# Mutating an antibody Fv against a Chryseobacterium WYL domain-containing protein

Target sequence: MKKDFYLTRYALIIKRLESSPATYSQLEDYLLNSFEFQDAGIKSYSIRTLQRDIREISDLFNLSIHNKKKGDNRYYIESRPTMEVDEYNQKQPQQEKD

Starting Fv, numbered sequentially along each chain: VH: EVQLQQSGPVLVKPGASVKISCKASGYNFTGYVMHWVRQSNGKSLEWIGRIYPAIGYSSYKHNFKDKASLTVDKSSSTAYMELHSLTSEDSAVYYCARNNLEYWGQGTTLTVSS VL: QAVVTQESALTTSPGETVTLTCRSSTGAVDGRRSVNWVQEKPDHLFTGLIAGTSNRFPGVPARFSGSLIGDKAALTITGAQTEDEAIYFCALNYNTRLVFGGGTKLTVL

In silico complex, binder last:
């Protein structure tokens, strides 16, 4: 099942964040110490991978993970929009511009 | 083809426990969340909870935390919901539904009657 | 406690465009990833139509579209057909939890 390991990783991220907000380092530590990562022999988890995972989790599980907390840069799950109301209600662009 | 096949109807007395199964086929069972939902009075849908089969992690609507227990058996691609301390108010049709609610089981009718 | 509200019943005719709405008691419905639409046909036949507000599942007819209109989520059937007669539920995602609307019975006469 190694080709599906990213789905296990996504579930672990969601599980961790449902308990409390977490920094990248806390998520990295949680993932690397998990049975699933150790059993798979995975020894690294980069912030670039986290940023990609967040986008993929949003697409697969219909939820949003954000990182806007000042100071310690914590990630958390939120169900607020990823699109502004104006963008959604945008009609055909007729912005005559200069 | 994705199919979710649930166990048959159940009639029990108040206070009993029951276990409803949902056998998945046609996809990689461990890769998708399984939701459980009930339908009371032929119309109202109520989300009970979900389970992530890859790691056996479940979470529940708060009023079902002591009512429902979700498990999976990965080797048989089967999700289970156990319902505890049943009352007549738990009489409903119970469904499993995959991930983004795209595929549903056929429903399991639970009747709790004294 | 979030309450999700839908029209209880709507009637349309074949070929007409009909829009079903889905509103939250906790404020505006926003973000296309927070809304799912499900169809219930007779004999408890449930089928997903749309997830993430606007993403149709494979096999769902193109006449079904999802969107946000004002502060509500919307399911639009462009050119309704008699087989579209069904009950339609929306589900909103609140912090990994789902809340269903009461369902809209659509009659196509």
């Amino acid at each position: 099942m190694k080709k599906d390991f990213y789905l296990t990783r996504y579930a672990l991220i969601i599980k961790r964040l449902e308990s409390s907000p977490a920094t990248y380092s806390q998520l990295e530590d949680y993932l690397l110490n998990s049975f699933e990562f150790q059993d798979a022999g995975i020894k690294s988890y980069s912030i670039r991978t986290l940023q990609r995972d967040i986008r993929e989790i949003s697409d697969l599980f219909n939820l949003s993970i954000h990182n806007k907390k000042k100071g310690d840069n914590r990630y958390y799950i939120e169900s607020r929009p990823t699109m502004e109301v104006d963008e959604y209600n945008q009609k055909q662009p007729q912005q005559e511009k200069d | 083809e994705v199919q979710l096949q649930q166990s048959g109807p159940v009639l029990v007395k108040p206070g009993a426990s029951v276990k409803i199964s949902c056998k998945a086929s046609g996809y990689n069972f461990t890769g998708y969340v399984m939701h459980w939902v009930r339908q009371s009075n032929g119309k109202s849908l109520e989300w009970i909870g979900r389970i992530y089969p890859a790691i056996g992690y479940s979470s529940y609507k708060h009023n079902f935390k002591d009512k429902a227990s979700l498990t999976v058996d990965k080797s048989s691609s089967t999700a289970y919901m156990e319902l505890h301390s049943l009352t007549s108010e738990d009489s409903a049709v119970y469904y499993c539904a995959r991930n983004n609610l795209e595929y549903w089981g056929q429903g399991t009718t639970l009747t709790v009657s004294s | 406690q979030a309450v999700v509200t839908q029209e209880s019943a709507l009637t349309t005719s074949p070929g007409e465009t009909v829009t079903l709405t889905c509103r939250s008691s906790t404020g505006a419905v926003d973000g296309r990833r927070s809304v799912n639409w499900v169809q219930e046909k007779p004999d408890h036949l449930f089928t997903g139509l749309i997830a993430g507000t606007s993403n149709r599942f494979p096999g769902v007819p193109a006449r079904f579209s999802g969107s946000l209109i004002g502060d509500k989520a919307a399911l639009t059937i462009t050119g309704a057909q008699t087989e579209d007669e069904a009950i339609y539920f929306c589900a909103l995602n609140y912090n990994t939890r789902l809340v269903f609307g009461g369902g809209t019975k659509l009659t196509v006469l």

All structures and binding effects here are computed, and none is measured.

## Light Arg33 to Asn and light Ser34 to His

This variant's predicted interaction gains strength over the starting design. Light Asn33 trades a backbone hydrogen bond with target Asn62 for a hydrogen bond with target Arg80. Light Ser34 only grazes Asn62, whereas the larger histidine hydrogen-bonds to target Asn62 and Ser64 and rests against Leu63. Light Arg32 also gains a salt bridge to target Glu78. Either mutation could be responsible, and both enter the current lead.

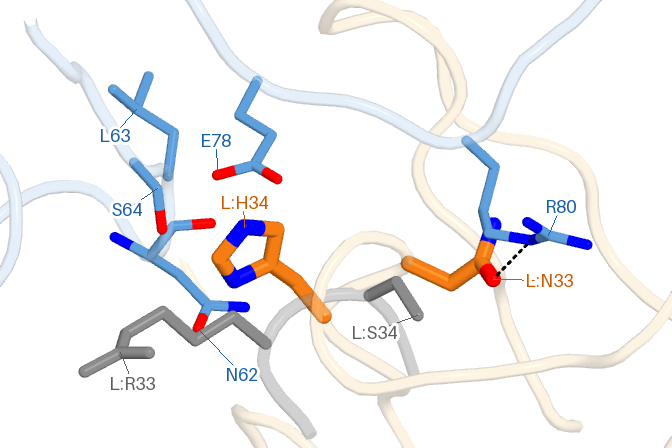
Light Arg33 to Asn and Ser34 to His near target Asn62, Ser64 and Arg80, with old side chains gray, new ones orange and target residues blue. These views use one predicted model apiece and draw its polar contacts as dashes; the text counts only contacts that most of the models share.

## Heavy Ile55 to Trp and light Thr96 to Asn

On a quick pass, this pair seems to hurt predicted binding badly. Heavy Ile55 nestles against target Thr8, Ala11, Leu12, Lys15 and Glu36, while light Thr96 hydrogen-bonds to target Glu18. Tryptophan may be too bulky for that helical surface, but the variant cannot be placed reliably, so the cause stays open.

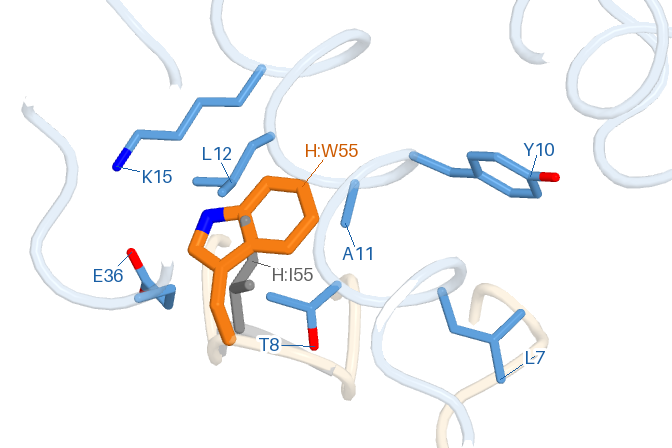
Heavy Ile55 to Trp, overlaid on the earlier pose near target Ala11, Leu12 and Lys15.

## Heavy Tyr52 to Gly and light Arg32 to Ile

Per the model, binding moves sharply downward from the current lead. Glycine removes a ring that covers target Ala11, Ile14 and Phe61, and isoleucine removes the charge that pairs with target Glu78. Either loss could matter, and no dependable pose emerges.

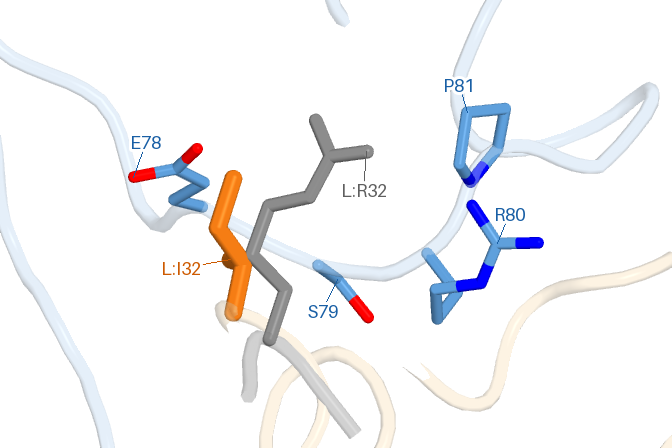
Light Arg32 to Ile, overlaid on the earlier pose near target Glu78 and Arg80.

## Light Thr96 to Arg

The predicted binding outcome, compared with the current lead, is a gain. Threonine's hydrogen bond to target Glu18 becomes a salt bridge, suggesting that this acidic spot favors a positive partner. Light Asn95 gains a backbone hydrogen bond with target Arg80, while light Arg32 loses its salt bridge. This variant becomes the current lead.

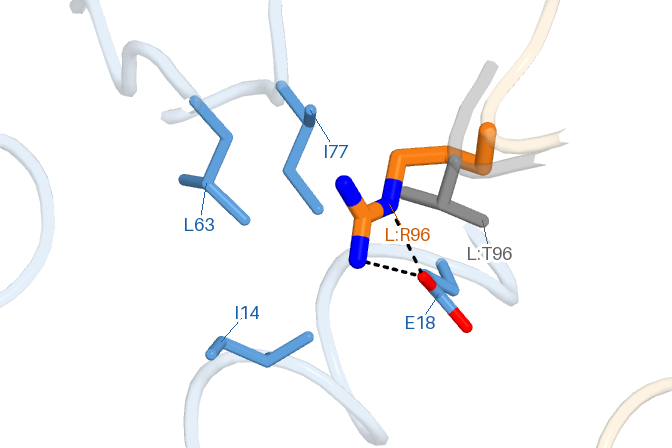
Light Thr96 to Arg near target Glu18, Leu63 and Ile77.

## Heavy Tyr57 to Val and light Asn36 to Met

The modelled interaction loses much of its strength against the current lead. Heavy Tyr57 lies along target Lys15 and hydrogen-bonds to Glu18, and light Asn36 hydrogen-bonds to target Asn62. Both nonpolar replacements are poorly suited to those bonds, though the pose is too uncertain to show their contacts.

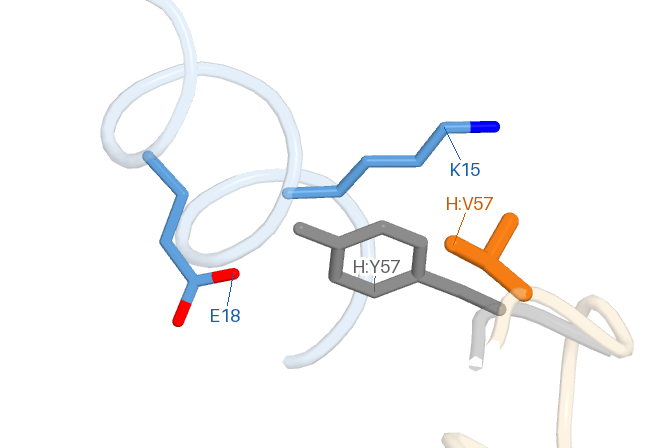
Heavy Tyr57 to Val, overlaid on the earlier pose near target Lys15 and Glu18.

## Heavy Tyr57 to Ser and light Asn93 to Asp

At first look, these mutations seem to hurt predicted binding severely. Serine keeps a hydroxyl but lacks tyrosine's reach, and light Asn93 has only a faint contact with target Arg80 to lose. Again no reliable pose forms. Two such results suggest that the heavy Tyr57 ring matters, although each involves a second mutation.

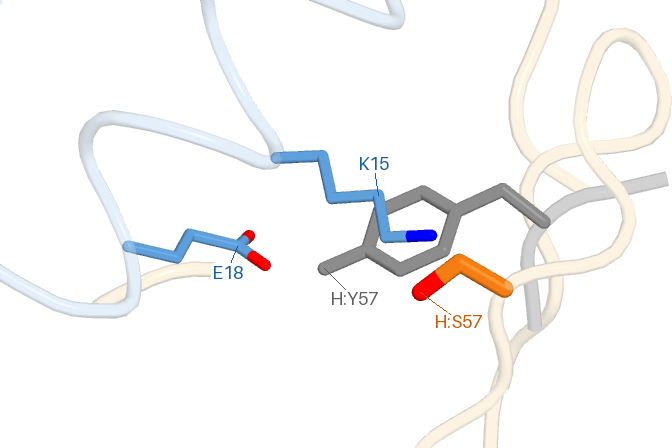
Heavy Tyr57 to Ser near target Lys15 and Glu18.

## Heavy Asn99 to Leu

Per the model, binding moves neither up nor down appreciably. Asparagine hydrogen-bonds to the backbone of target Leu60 and touches Phe61, while leucine leans on both. Hydrophobic contact apparently offsets the lost bond. The current lead keeps asparagine.

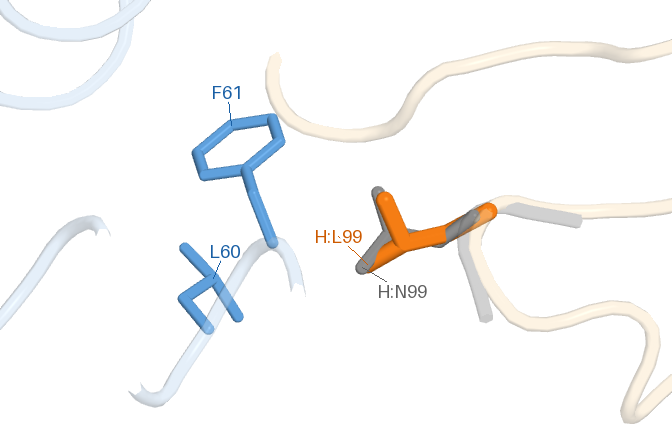
Heavy Asn99 to Leu near target Leu60 and Phe61.

## Light Val29 to Trp

The computed outcome against the current lead is a large loss. Valine just brushes target Arg80, and tryptophan finds no lasting target contact. The pose shifts, and even the distant bond from heavy Asn28 to target Asp4 disappears. The bulky ring may disturb the light CDR1 loop.

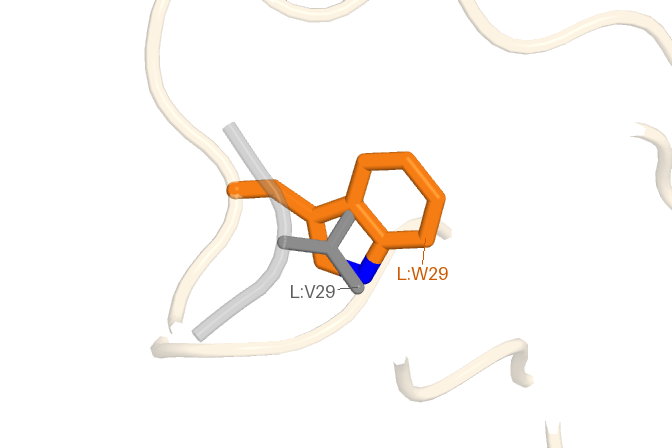
Light Val29 to Trp, with the old binder overlaid on the new pose and no target residue close enough to draw.

## Light Gly27 to Ser and light Arg96 to Tyr

The predicted interaction loses strength against the current lead. Light Ser27 adds a hydrogen bond to target Arg80. Light Tyr96 sits against target Leu63 and Ile77 but gives up the Glu18 salt bridge, and several backbone hydrogen bonds also go. The missing charge is a plausible cause, given the earlier gain from arginine alone.

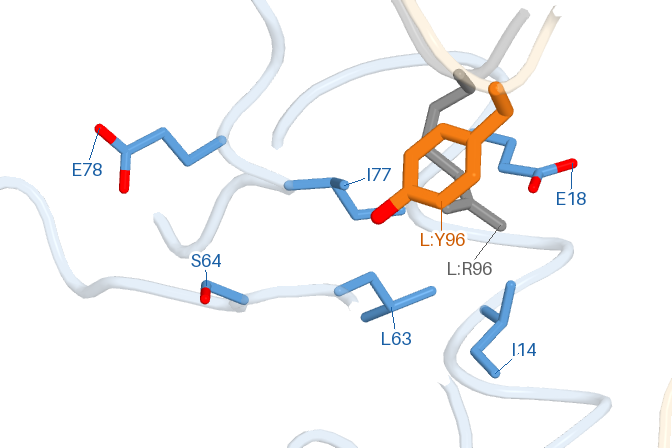
Light Arg96 to Tyr near target Glu18, Leu63 and Ile77.

## Light Ala28 to Pro and light Arg32 to Leu

On a quick pass, this pair seems to help predicted binding. Light Pro28 loses alanine's backbone hydrogen bond to target Arg80, as does the side-chain bond from light Asn33. Light Leu32 keeps arginine's contact with target Glu78 and Arg80 without placing a positive charge beside Arg80. Relieved repulsion may explain the gain, or proline may stiffen the loop. Both mutations join the current lead.

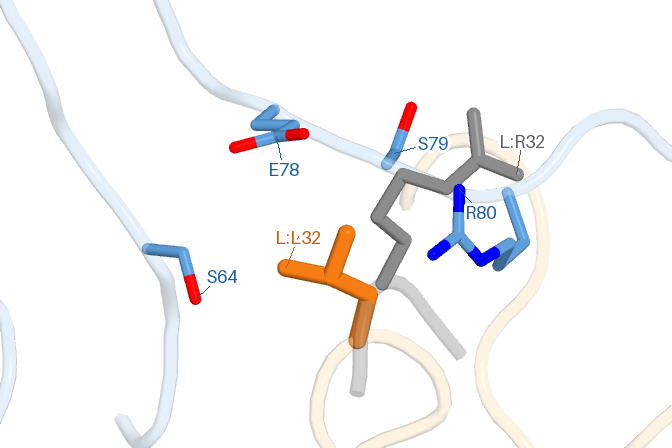
Light Arg32 to Leu near target Glu78 and Arg80.

## Light Tyr94 to Leu

Per the model, binding stays about level with the current lead. Tyrosine covers target Pro81 and Thr82, whereas leucine reaches only Thr82, and light Ala2 loses its backbone bond to Thr82. This edge of the interface appears tolerant. Tyrosine stays.

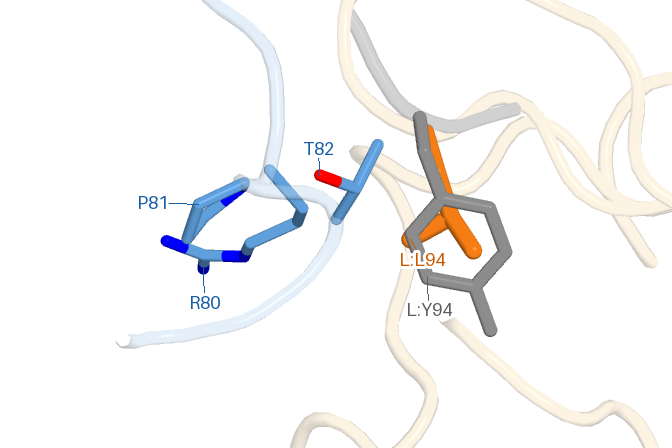
Light Tyr94 to Leu near target Pro81 and Thr82.

## Light Leu32 to Val and light Gly52 to Ala

The predicted outcome relative to the current lead is a heavy loss. The shorter light Val32 still meets target Glu78 but no longer Arg80. Light Ala52, like glycine, hardly contacts target Asn62, yet light His34 loses its bond to that residue's backbone. Lost reach or a crowding methyl group could contribute, but these modest changes do not fully explain the drop.

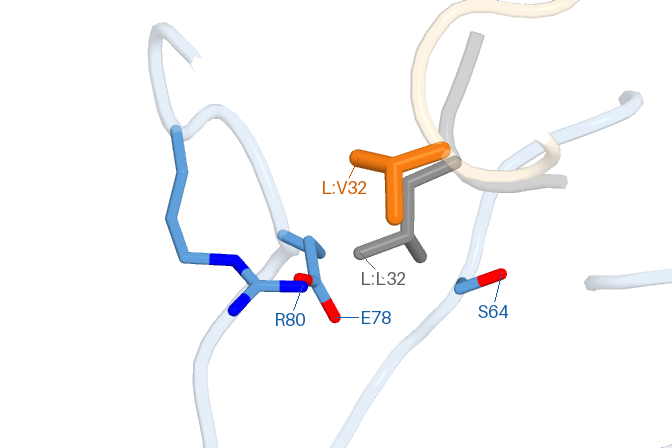
Light Leu32 to Val near target Glu78 and Arg80.

## Heavy Gly31 to Arg and light Asp30 to Ser

The computed interaction is weaker than the current lead's. Heavy Arg31 adds contact with target Leu7 and Leu60, which glycine only skims. Light Ser30, however, cannot keep aspartate's salt bridge to target Arg80, and heavy Asn100 and light His34 each lose a hydrogen bond. The added contact apparently fails to compensate.

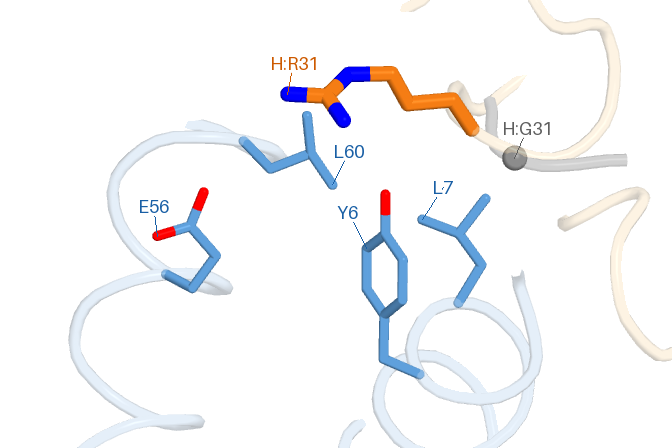
Heavy Gly31 to Arg near target Leu7 and Leu60.

## Heavy Gly31 to Lys and heavy Tyr52 to Phe

At first look, this pair seems neutral for predicted binding. Heavy Lys31 reaches target Leu7 and Leu60 as arginine does, and heavy Asn100 again loses its bond to Leu60. Heavy Phe52 retains tyrosine's contacts with target Ala11, Ile14 and Phe61, suggesting that the ring matters more than the hydroxyl. The result also hints that the previous loss stems from removing light Asp30. Neither mutation is kept.

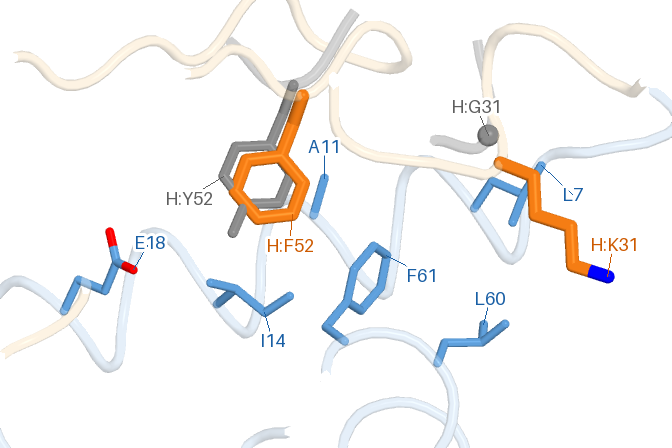
Heavy Gly31 to Lys and Tyr52 to Phe near target Leu7, Ile14, Leu60 and Phe61.

## Heavy Asn28 to Ser and light Leu32 to Arg

Per the model, binding moves downward from the current lead. Heavy Ser28 preserves the hydrogen bond to target Asp4. Light Arg32 touches the same residues as leucine but brings positive charge back beside target Arg80, and contacts with target Pro81 and Thr82 slip. This fits the repulsion idea without isolating it.

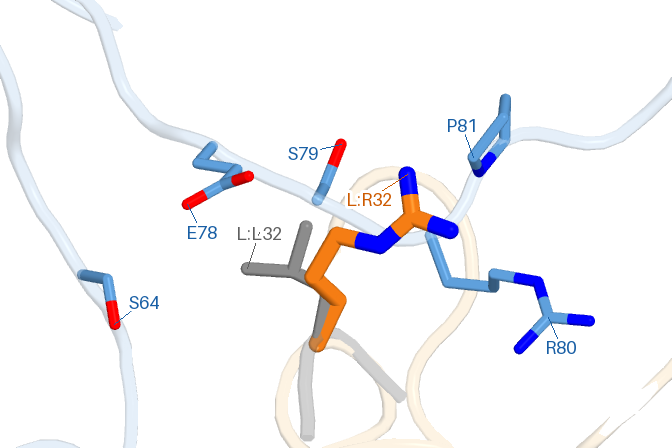
Light Leu32 to Arg near target Glu78 and Arg80.

## The overall best design

The best design carries five mutations, all in the light chain: Ala28 to Pro, Arg32 to Leu, Arg33 to Asn, Ser34 to His and Thr96 to Arg. It is predicted to bind far better than the starting Fv, with a confidently modelled interface.

Final sequence: VH: EVQLQQSGPVLVKPGASVKISCKASGYNFTGYVMHWVRQSNGKSLEWIGRIYPAIGYSSYKHNFKDKASLTVDKSSSTAYMELHSLTSEDSAVYYCARNNLEYWGQGTTLTVSS VL: QAVVTQESALTTSPGETVTLTCRSSTGPVDGLNHVNWVQEKPDHLFTGLIAGTSNRFPGVPARFSGSLIGDKAALTITGAQTEDEAIYFCALNYNRRLVFGGGTKLTVL

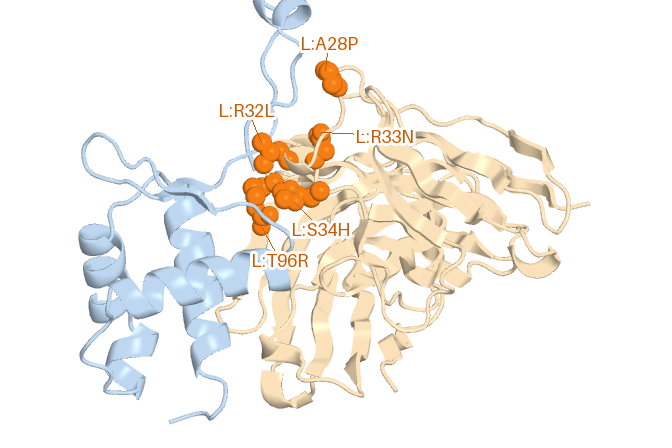
The final complex, with the target pale blue, the binder pale orange and side chains that differ from the start as orange spheres.

## What this target wants from a binder

On the target's helices, the predictions favor an aromatic ring at heavy 52 over Ala11, Ile14 and Phe61, with heavy Ile55 alongside. Target Glu18 favors positive and hydrogen-bonding partners: heavy Arg50, heavy Tyr57 and light Arg96, the only mutation shown to help on its own.

Along the target's loops, they favor light His34 bonding to Asn62 and Ser64, acidic light Asp30 opposite Arg80, and uncharged light Leu32 spanning Glu78 and Arg80. These preferences rest on paired mutations and are less certain. Heavy 99 and light 94 both accept leucine.

The predictions argue against tryptophan at light 29 and, more tentatively, against tryptophan at heavy 55, small side chains at heavy 52 or 57, and valine or arginine at light 32.